Student: The target is a DNA-binding response regulator of the OmpR family, from Alphaproteobacteria.

Target sequence: MKRILLVEDEILISLNSSMLLEDEGFAVDVAFNGEQGLDLALARSPDLIVTDYMMPRMDGLTFIMEARARGVTVPILLTTSMPEKGLSETYRGGHDAYLAKPYNAEQLLALVRRLLG

Starting minibinder sequence: MLSRRAYDLESRFLGRVNGEIPRDIEREFERFIFEIVRANGYTAEEAFRFARRIARKLVRVMRENGFDVTEEDLRDYEEWFRRIARRVLARL

Predicted structure:
């Protein structure tokens, strides 16, 4: 069973996305912010991480960079309402795929399956 | 640290303010449930089952993130989501 870490501070999005992924046979852990996300990424050894960009305290880009610095090598799917070209210049592209909000179940599942191989 | 996280979540999104769920939060959940029920053509039984799944998933996520959520709280969330589903079904 593949394990997905979902880092998302908006409760409706996290509930919907986690339930959708569970229905497809994935084990899903949910973190509400980048700090909790980092703790779970190290403790649970997910096969894939899905993270939002716009989060309080530790945003998704900072989360990705910190995770990579600590040796997390699994695929990371970045979700955001911002265009990918609009990401911070200091961010060095630690994500493996990008999914613009709003997205539907088909878009999410297609990328998740592709990243998991 | 646990009580601080529970306070933030409860006060802004899922907690009760003066004994009531904030209206903007309730409207967001109602719109979300309406869209899912309508898009999938859920029967009443399916809609109530979906509402209960939301409540139980919410509590699981809160507990995994260190919030102290009691079984009484779970029953309150289940009833609250059930009432939202009932309103959604009445609109369809």
């Amino acid at each position: 069973m593949k394990r997905i870490l979902l880092v998302e501070d908006e409760i409706l999005i996290s509930l919907n996305s986690s339930m959708l992924l569970e229905d497809e046979g994935f084990a899903v852990d949910v973190a509400f912010n980048g700090e909790q996300g980092l703790d779970l990424a190290l403790a649970r050894s997910p096969d894939l991480i899905v993270t939002d960009y716009m989060m309080p305290r530790m945003d998704g880009l900072t989360f990705i960079m910190e995770a990579r610095a600590r040796g997390v090598t699994v695929p990371i799917l970045l979700t955001t309402s911002m265009p990918e070209k609009g990401l911070s210049e200091t961010y060095r592209g630690g994500h493996d795929a990008y999914l613009a909000k709003p997205y539907n179940a088909e878009q999410l599942l297609a990328l998740v399956r592709r990243l998991l191989g | 640290m646990l009580s601080r996280r529970a306070y933030d979540l409860e006060s802004r999104f899922l907690g009760r303010v003066n004994g009531e769920i904030p209206r903007d939060i309730e409207r967001e959940f109602e719109r979300f449930i309406f869209e899912i029920v309508r898009a999938n053509g859920y029967t009443a039984e399916e809609a109530f089952r979906f509402a209960r799944r939301i409540a139980r998933k919410l509590v699981r996520v809160m507990r995994e993130n260190g919030f102290d959520v009691t079984e009484e709280d779970l029953r309150d969330y289940e009833e609250w989501f059930r009432r939202i589903a009932r309103r959604v079904l009445a609109r369809l």

All structures and outcomes here come from computation, not from experiment.

How does changing binder Arg53 to Met alter recognition of the target?

Tutor: Predicted recognition worsens, so the starting design remains the incumbent. Arg53, on the binder's third helix, rests against target Met19 and forms a salt bridge with target Asp23. Methionine lacks the charge for that bridge, which may explain the loss, though the variant cannot be placed reliably.

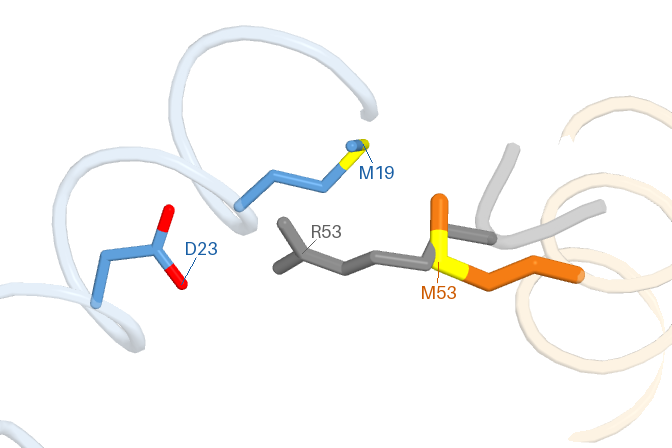
Binder Arg53 to Met, with the old side chain gray, the new one orange, and target Met19 and Asp23 blue. Dashes in these pictures mark polar contacts in a single prediction; a bond that most other predictions lack is treated as absent in the text.

Student: What is the expected outcome of Arg53 to Phe?

Tutor: Binding is likely impaired relative to the incumbent. A ring could in principle cover target Met19, but it cannot pair with the charge of Asp23. The pose is again uncertain, so this is only an inference.

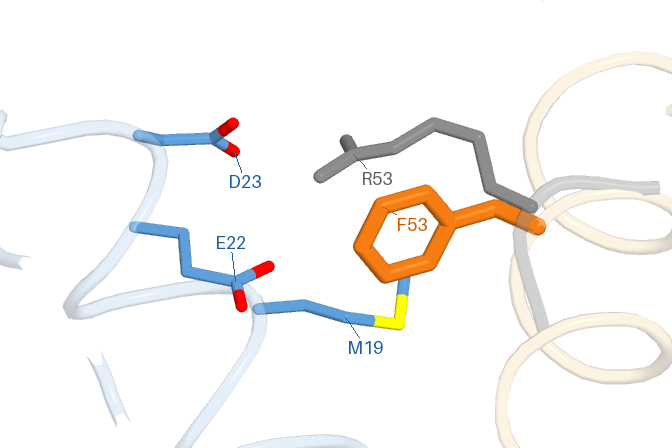
Binder Arg53 to Phe, laid onto the earlier pose, with target Met19, Glu22 and Asp23.

Student: Which direction does binding move with binder Arg60 to Gln?

Tutor: It is predicted to stay about flat, and the incumbent stands. Arg60, also on helix 3, forms a salt bridge with target Glu22. That pairing may be dispensable, although no dependable structure shows what glutamine does instead.

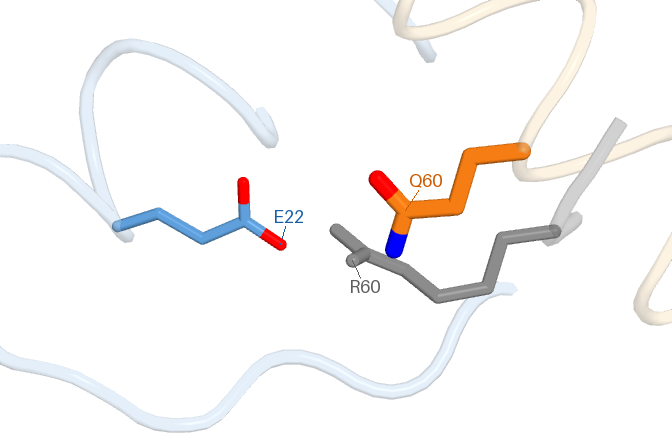
Binder Arg60 to Gln, with target Glu22.

Student: Is the Asn65 to Tyr variant a better binder than the incumbent?

Tutor: Yes, it is predicted to be far better, and it becomes the incumbent. Asn65 on helix 3 lies against target Phe32. Tyrosine keeps that contact and adds a hydrogen bond to the backbone of target Val30 as the binder shifts. Its broad ring and longer reach may both help.

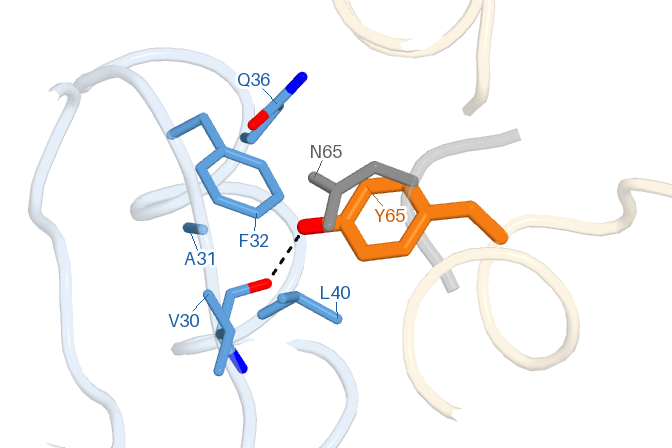
Binder Asn65 to Tyr, with target Val30, Phe32 and Gln36.

Student: What does binder Lys57 to Leu do to recognition?

Tutor: Modelled recognition worsens sharply. Lys57 on helix 3 lays its hydrocarbon stem against target Leu15 and Met19, while its charged tip pairs with Glu22. Leucine offers only hydrocarbon, a plausible reason for the drop, though its placement is unresolved.

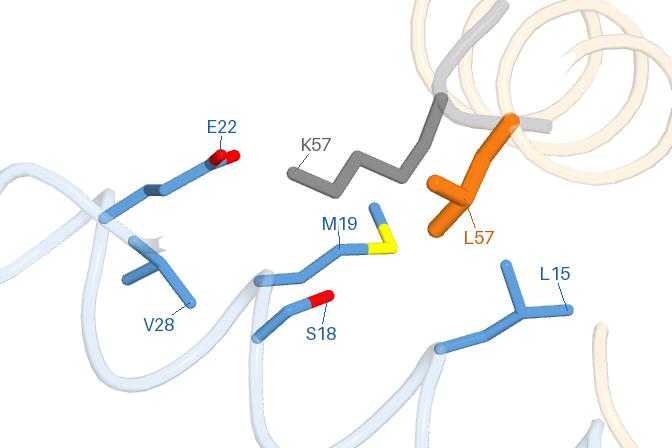
Binder Lys57 to Leu, with target Leu15, Met19 and Glu22.

Student: How is binder Arg53 to Trp expected to compare with the incumbent?

Tutor: Binding is likely much impaired. No trustworthy pose emerges, but even a large ring appears unable to replace arginine's combination of packing against target Met19 and pairing with Asp23.

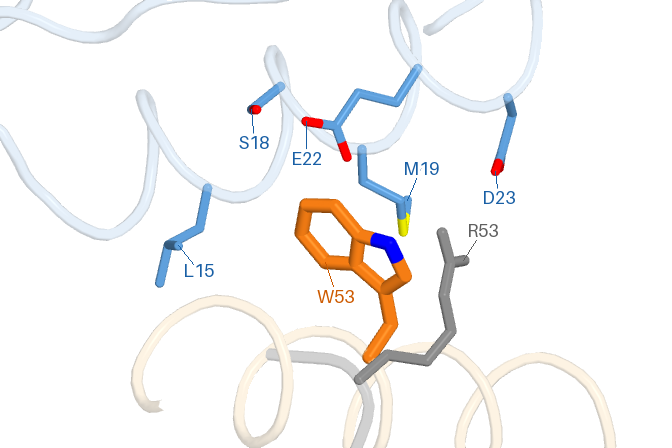
Binder Arg53 to Trp, with target Met19, Glu22 and Asp23.

Student: Which way does binding go with binder Ile54 to Trp?

Tutor: Steeply downward, in the prediction. Ile54 on helix 3 touches target Leu12, Leu15 and Met19, and tryptophan trades Leu15 for Asn16. Binder Tyr65 gains a hydrogen bond to target Gln36, but binder Phe29 loses target Ile11. The ring may be too bulky to preserve the fit on this hydrophobic patch.

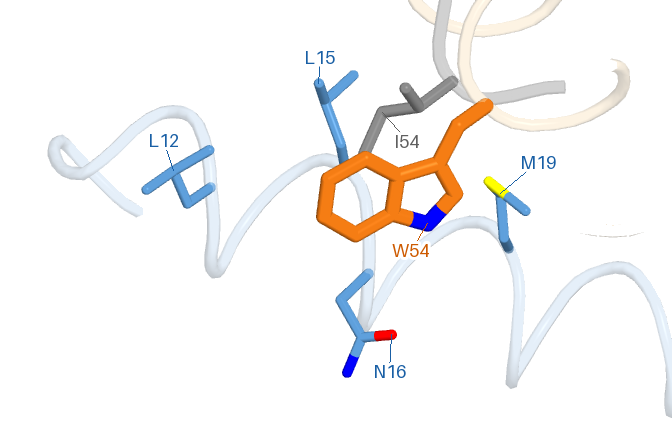
Binder Ile54 to Trp, with target Leu12, Leu15, Asn16 and Met19.

Student: Does Tyr65 to Arg make a better binder?

Tutor: No, it is predicted to be poorer, so tyrosine stays. Arginine retains the contact with target Phe32 and the bond to the Val30 backbone, and adds a hydrogen bond to target Gln36. These contacts do not explain the decline.

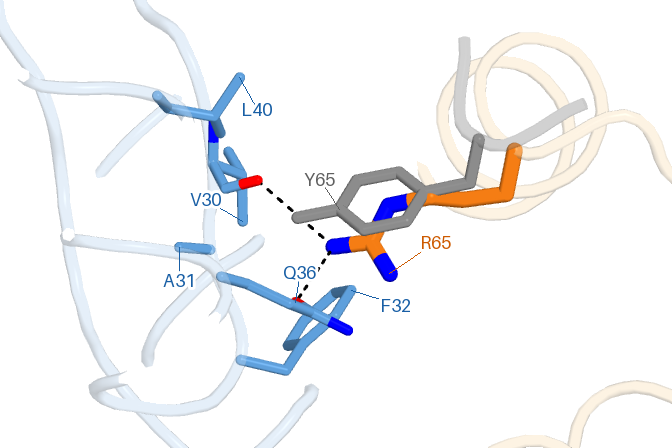
Binder Tyr65 to Arg, with target Val30, Phe32 and Gln36.

Student: How does recognition respond to binder Lys57 to Arg?

Tutor: Computed recognition worsens greatly, and the variant has no reliable pose. Arginine is still positive, so charge alone seems insufficient. Taken with the leucine result, this suggests that the site formed by target Leu15, Met19 and Glu22 suits both lysine's charge and its slim shape.

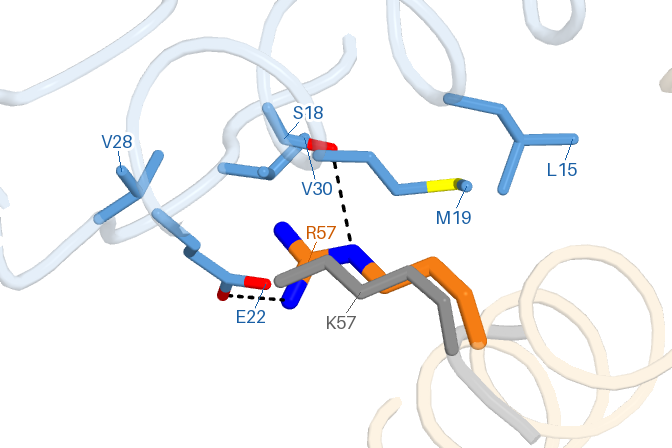
Binder Lys57 to Arg, with target Leu15, Met19 and Glu22.

Student: What should I expect from binder Val61 to Tyr?

Tutor: Binding is likely impaired. Val61 on helix 3 contacts target Leu15 and Phe32. Tyrosine also reaches target Ile11 and Val30 and hydrogen bonds to Ser14 and Ser18. The binder shifts, and its Leu9 meets target Ile11, but its Phe29 loses Ile11, and its Ile54 and Leu58 lose target Leu15. The disturbed packing may outweigh the additions.

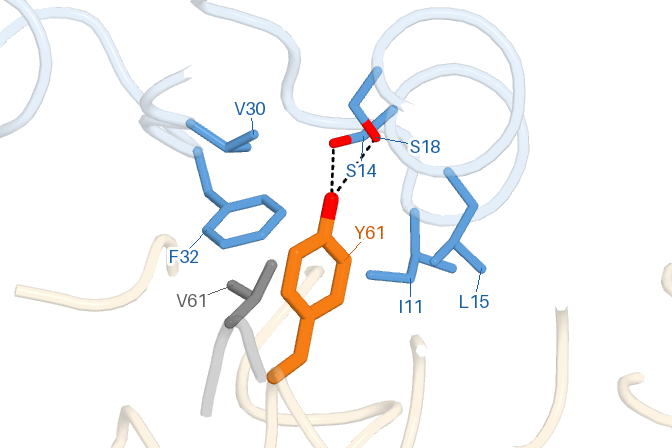
Binder Val61 to Tyr, with target Ile11, Ser14, Leu15, Ser18, Val30 and Phe32.

Student: Where does binder Arg53 to Val take binding?

Tutor: Far downward, by prediction. Short, neutral valine cannot form the salt bridge to target Asp23, and its branching suits helices poorly. The pose is uncertain, but loss of charge is common to methionine, phenylalanine, tryptophan and valine here, making it the simplest explanation.

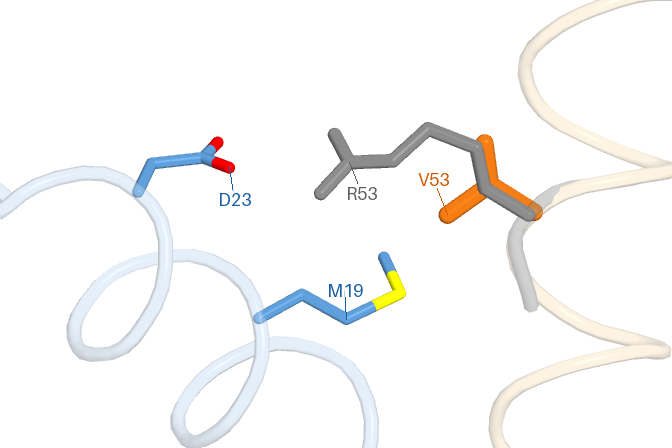
Binder Arg53 to Val, laid onto the earlier pose, with target Met19 and Asp23.

Student: Is the binder with Phe50 to Arg better than the incumbent?

Tutor: No, it is modelled as a poorer binder. Phe50 on helix 3 sits against target Met19, whereas arginine only grazes Asn16, Met19, Leu20 and Asp23. The binder moves, and its Phe29 loses target Ile11. Arginine seems to give up packing without finding a firm partner.

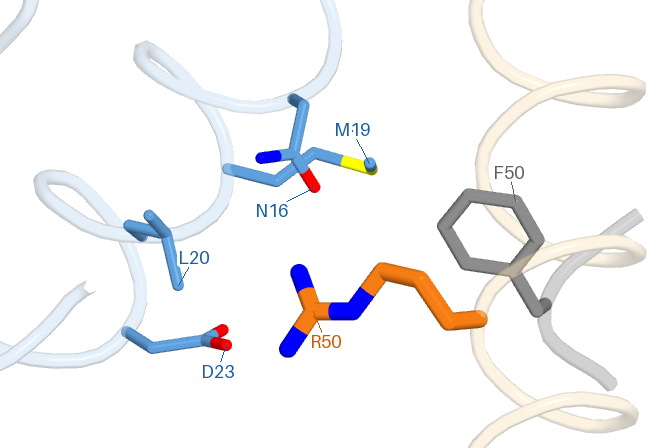
Binder Phe50 to Arg, with target Asn16, Met19, Leu20 and Asp23.

Student: How does changing the binder's own Phe32 to Gln affect recognition?

Tutor: Predicted recognition improves, and Gln32 joins Tyr65 in the incumbent. This helix 2 phenylalanine contacts target Leu12, Ile13 and Asn16. Glutamine lies against target Glu10, Leu12 and Ile13 and hydrogen bonds to the backbone of the latter two, which may anchor it in a way the ring cannot.

The pose also shifts. Binder Arg31 gains a salt bridge with target Glu10, while binder Ile33 and Ile36 meet target Leu12 and Ile13, respectively.

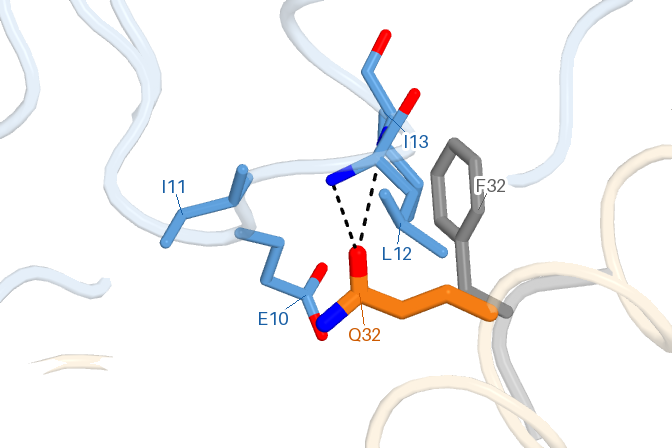
Binder Phe32 to Gln, with the old binder laid onto the new pose beside target Glu10, Ile11, Leu12 and Ile13.

Student: What is the binding forecast for binder Tyr7 to Leu?

Tutor: It is likely comparable to the incumbent, which keeps tyrosine. Tyr7 on helix 1 touches target Phe32 and Gln36, while leucine makes no consistent contact. Binder Lys57 gains a hydrogen bond to target Ser18, so either that compensates or the tyrosine contacts may matter little.

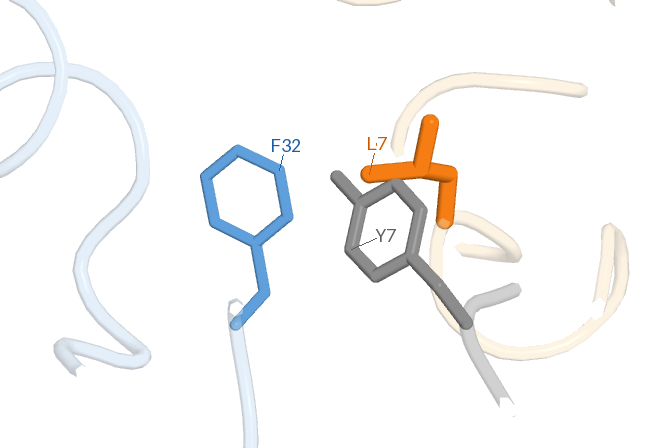
Binder Tyr7 to Leu, with the old binder laid onto the new pose beside target Phe32.

Student: Does binding move up or down with binder Phe13 to Tyr?

Tutor: Predicted binding stays about level, and the incumbent holds. Phe13 on helix 1 rests on target Ile11, which tyrosine merely brushes. The added hydroxyl finds no evident partner on the target, and the lighter contact seems to cost little.

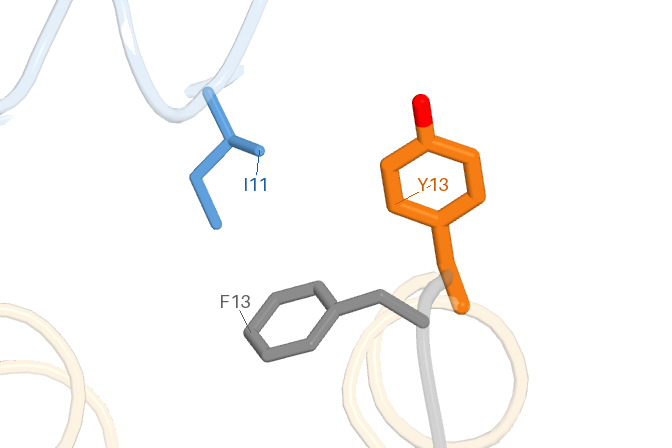
Binder Phe13 to Tyr, with target Ile11.

Student: With Gln32 in the incumbent, does Phe50 to Arg give a better binder?

Tutor: Yes, it is predicted to be far better, and it is kept. Phe50 now lies against target Asn16 instead of Met19, and arginine turns that contact into a hydrogen bond. The backbone of binder Ala39 gains a hydrogen bond to target Asn104, although binder Ile54 loses target Leu15. The shift accompanying Gln32 probably gives arginine a polar partner that it scarcely reaches in the earlier variant.

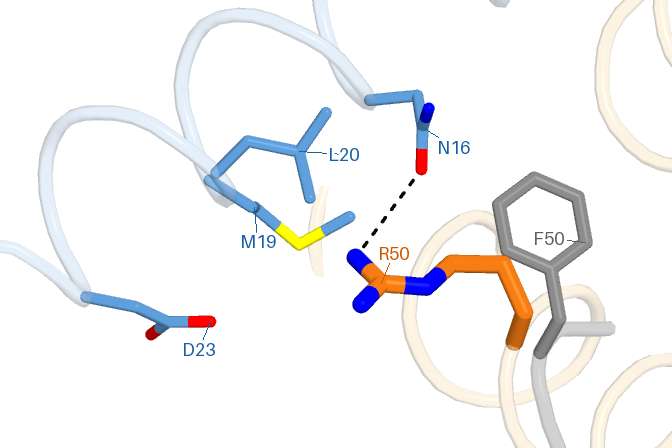
Binder Phe50 to Arg in the Gln32 design, with target Asn16, Met19, Leu20 and Asp23.

Student: Which design is best overall?

Tutor: The one combining Phe32 to Gln, Phe50 to Arg and Asn65 to Tyr, which is predicted to bind far better than the start and has a confidently modelled interface.

Final sequence: MLSRRAYDLESRFLGRVNGEIPRDIEREFERQIFEIVRANGYTAEEAFRRARRIARKLVRVMREYGFDVTEEDLRDYEEWFRRIARRVLARL

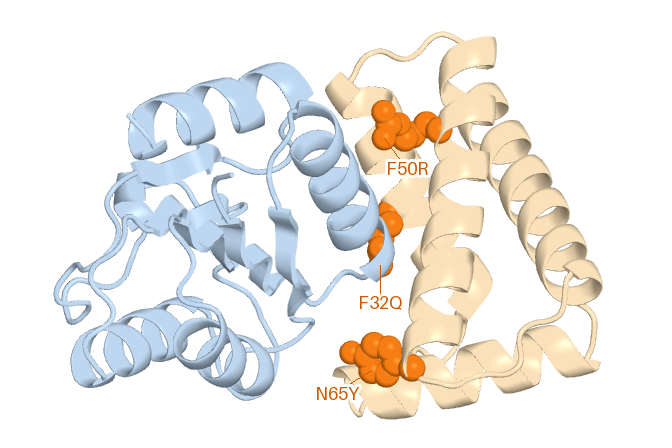
The final complex, with the target pale blue, the binder pale orange, and the changed binder side chains Gln32, Arg50 and Tyr65 as orange spheres.

Student: What does this target want from a binder?

Tutor: The predictions favor hydrophobic cover for target Ile11, Leu12, Ile13, Leu15 and Met19, supplied mainly by binder helices 2 and 3 through Phe29, Ile33, Ile36, Ile54 and Leu58.

Around that patch they favor specific polar groups on the binder: Arg53 for target Asp23, Lys57 for target Glu22, and Gln32 for the backbone of target Leu12 and Ile13. Binder Arg50 pairs with target Asn16, but helps only in the design carrying Gln32. Tyrosine is preferred at binder position 65 in the earlier comparisons, though it is not among the final contacts, so its continuing role is unclear.

The predictions argue against hydrophobic replacements at binder position 53, leucine or arginine at 57, tryptophan at 54 and tyrosine at 61. Extra contacts alone do not ensure better predicted binding, and a change is worth judging again once the pose shifts.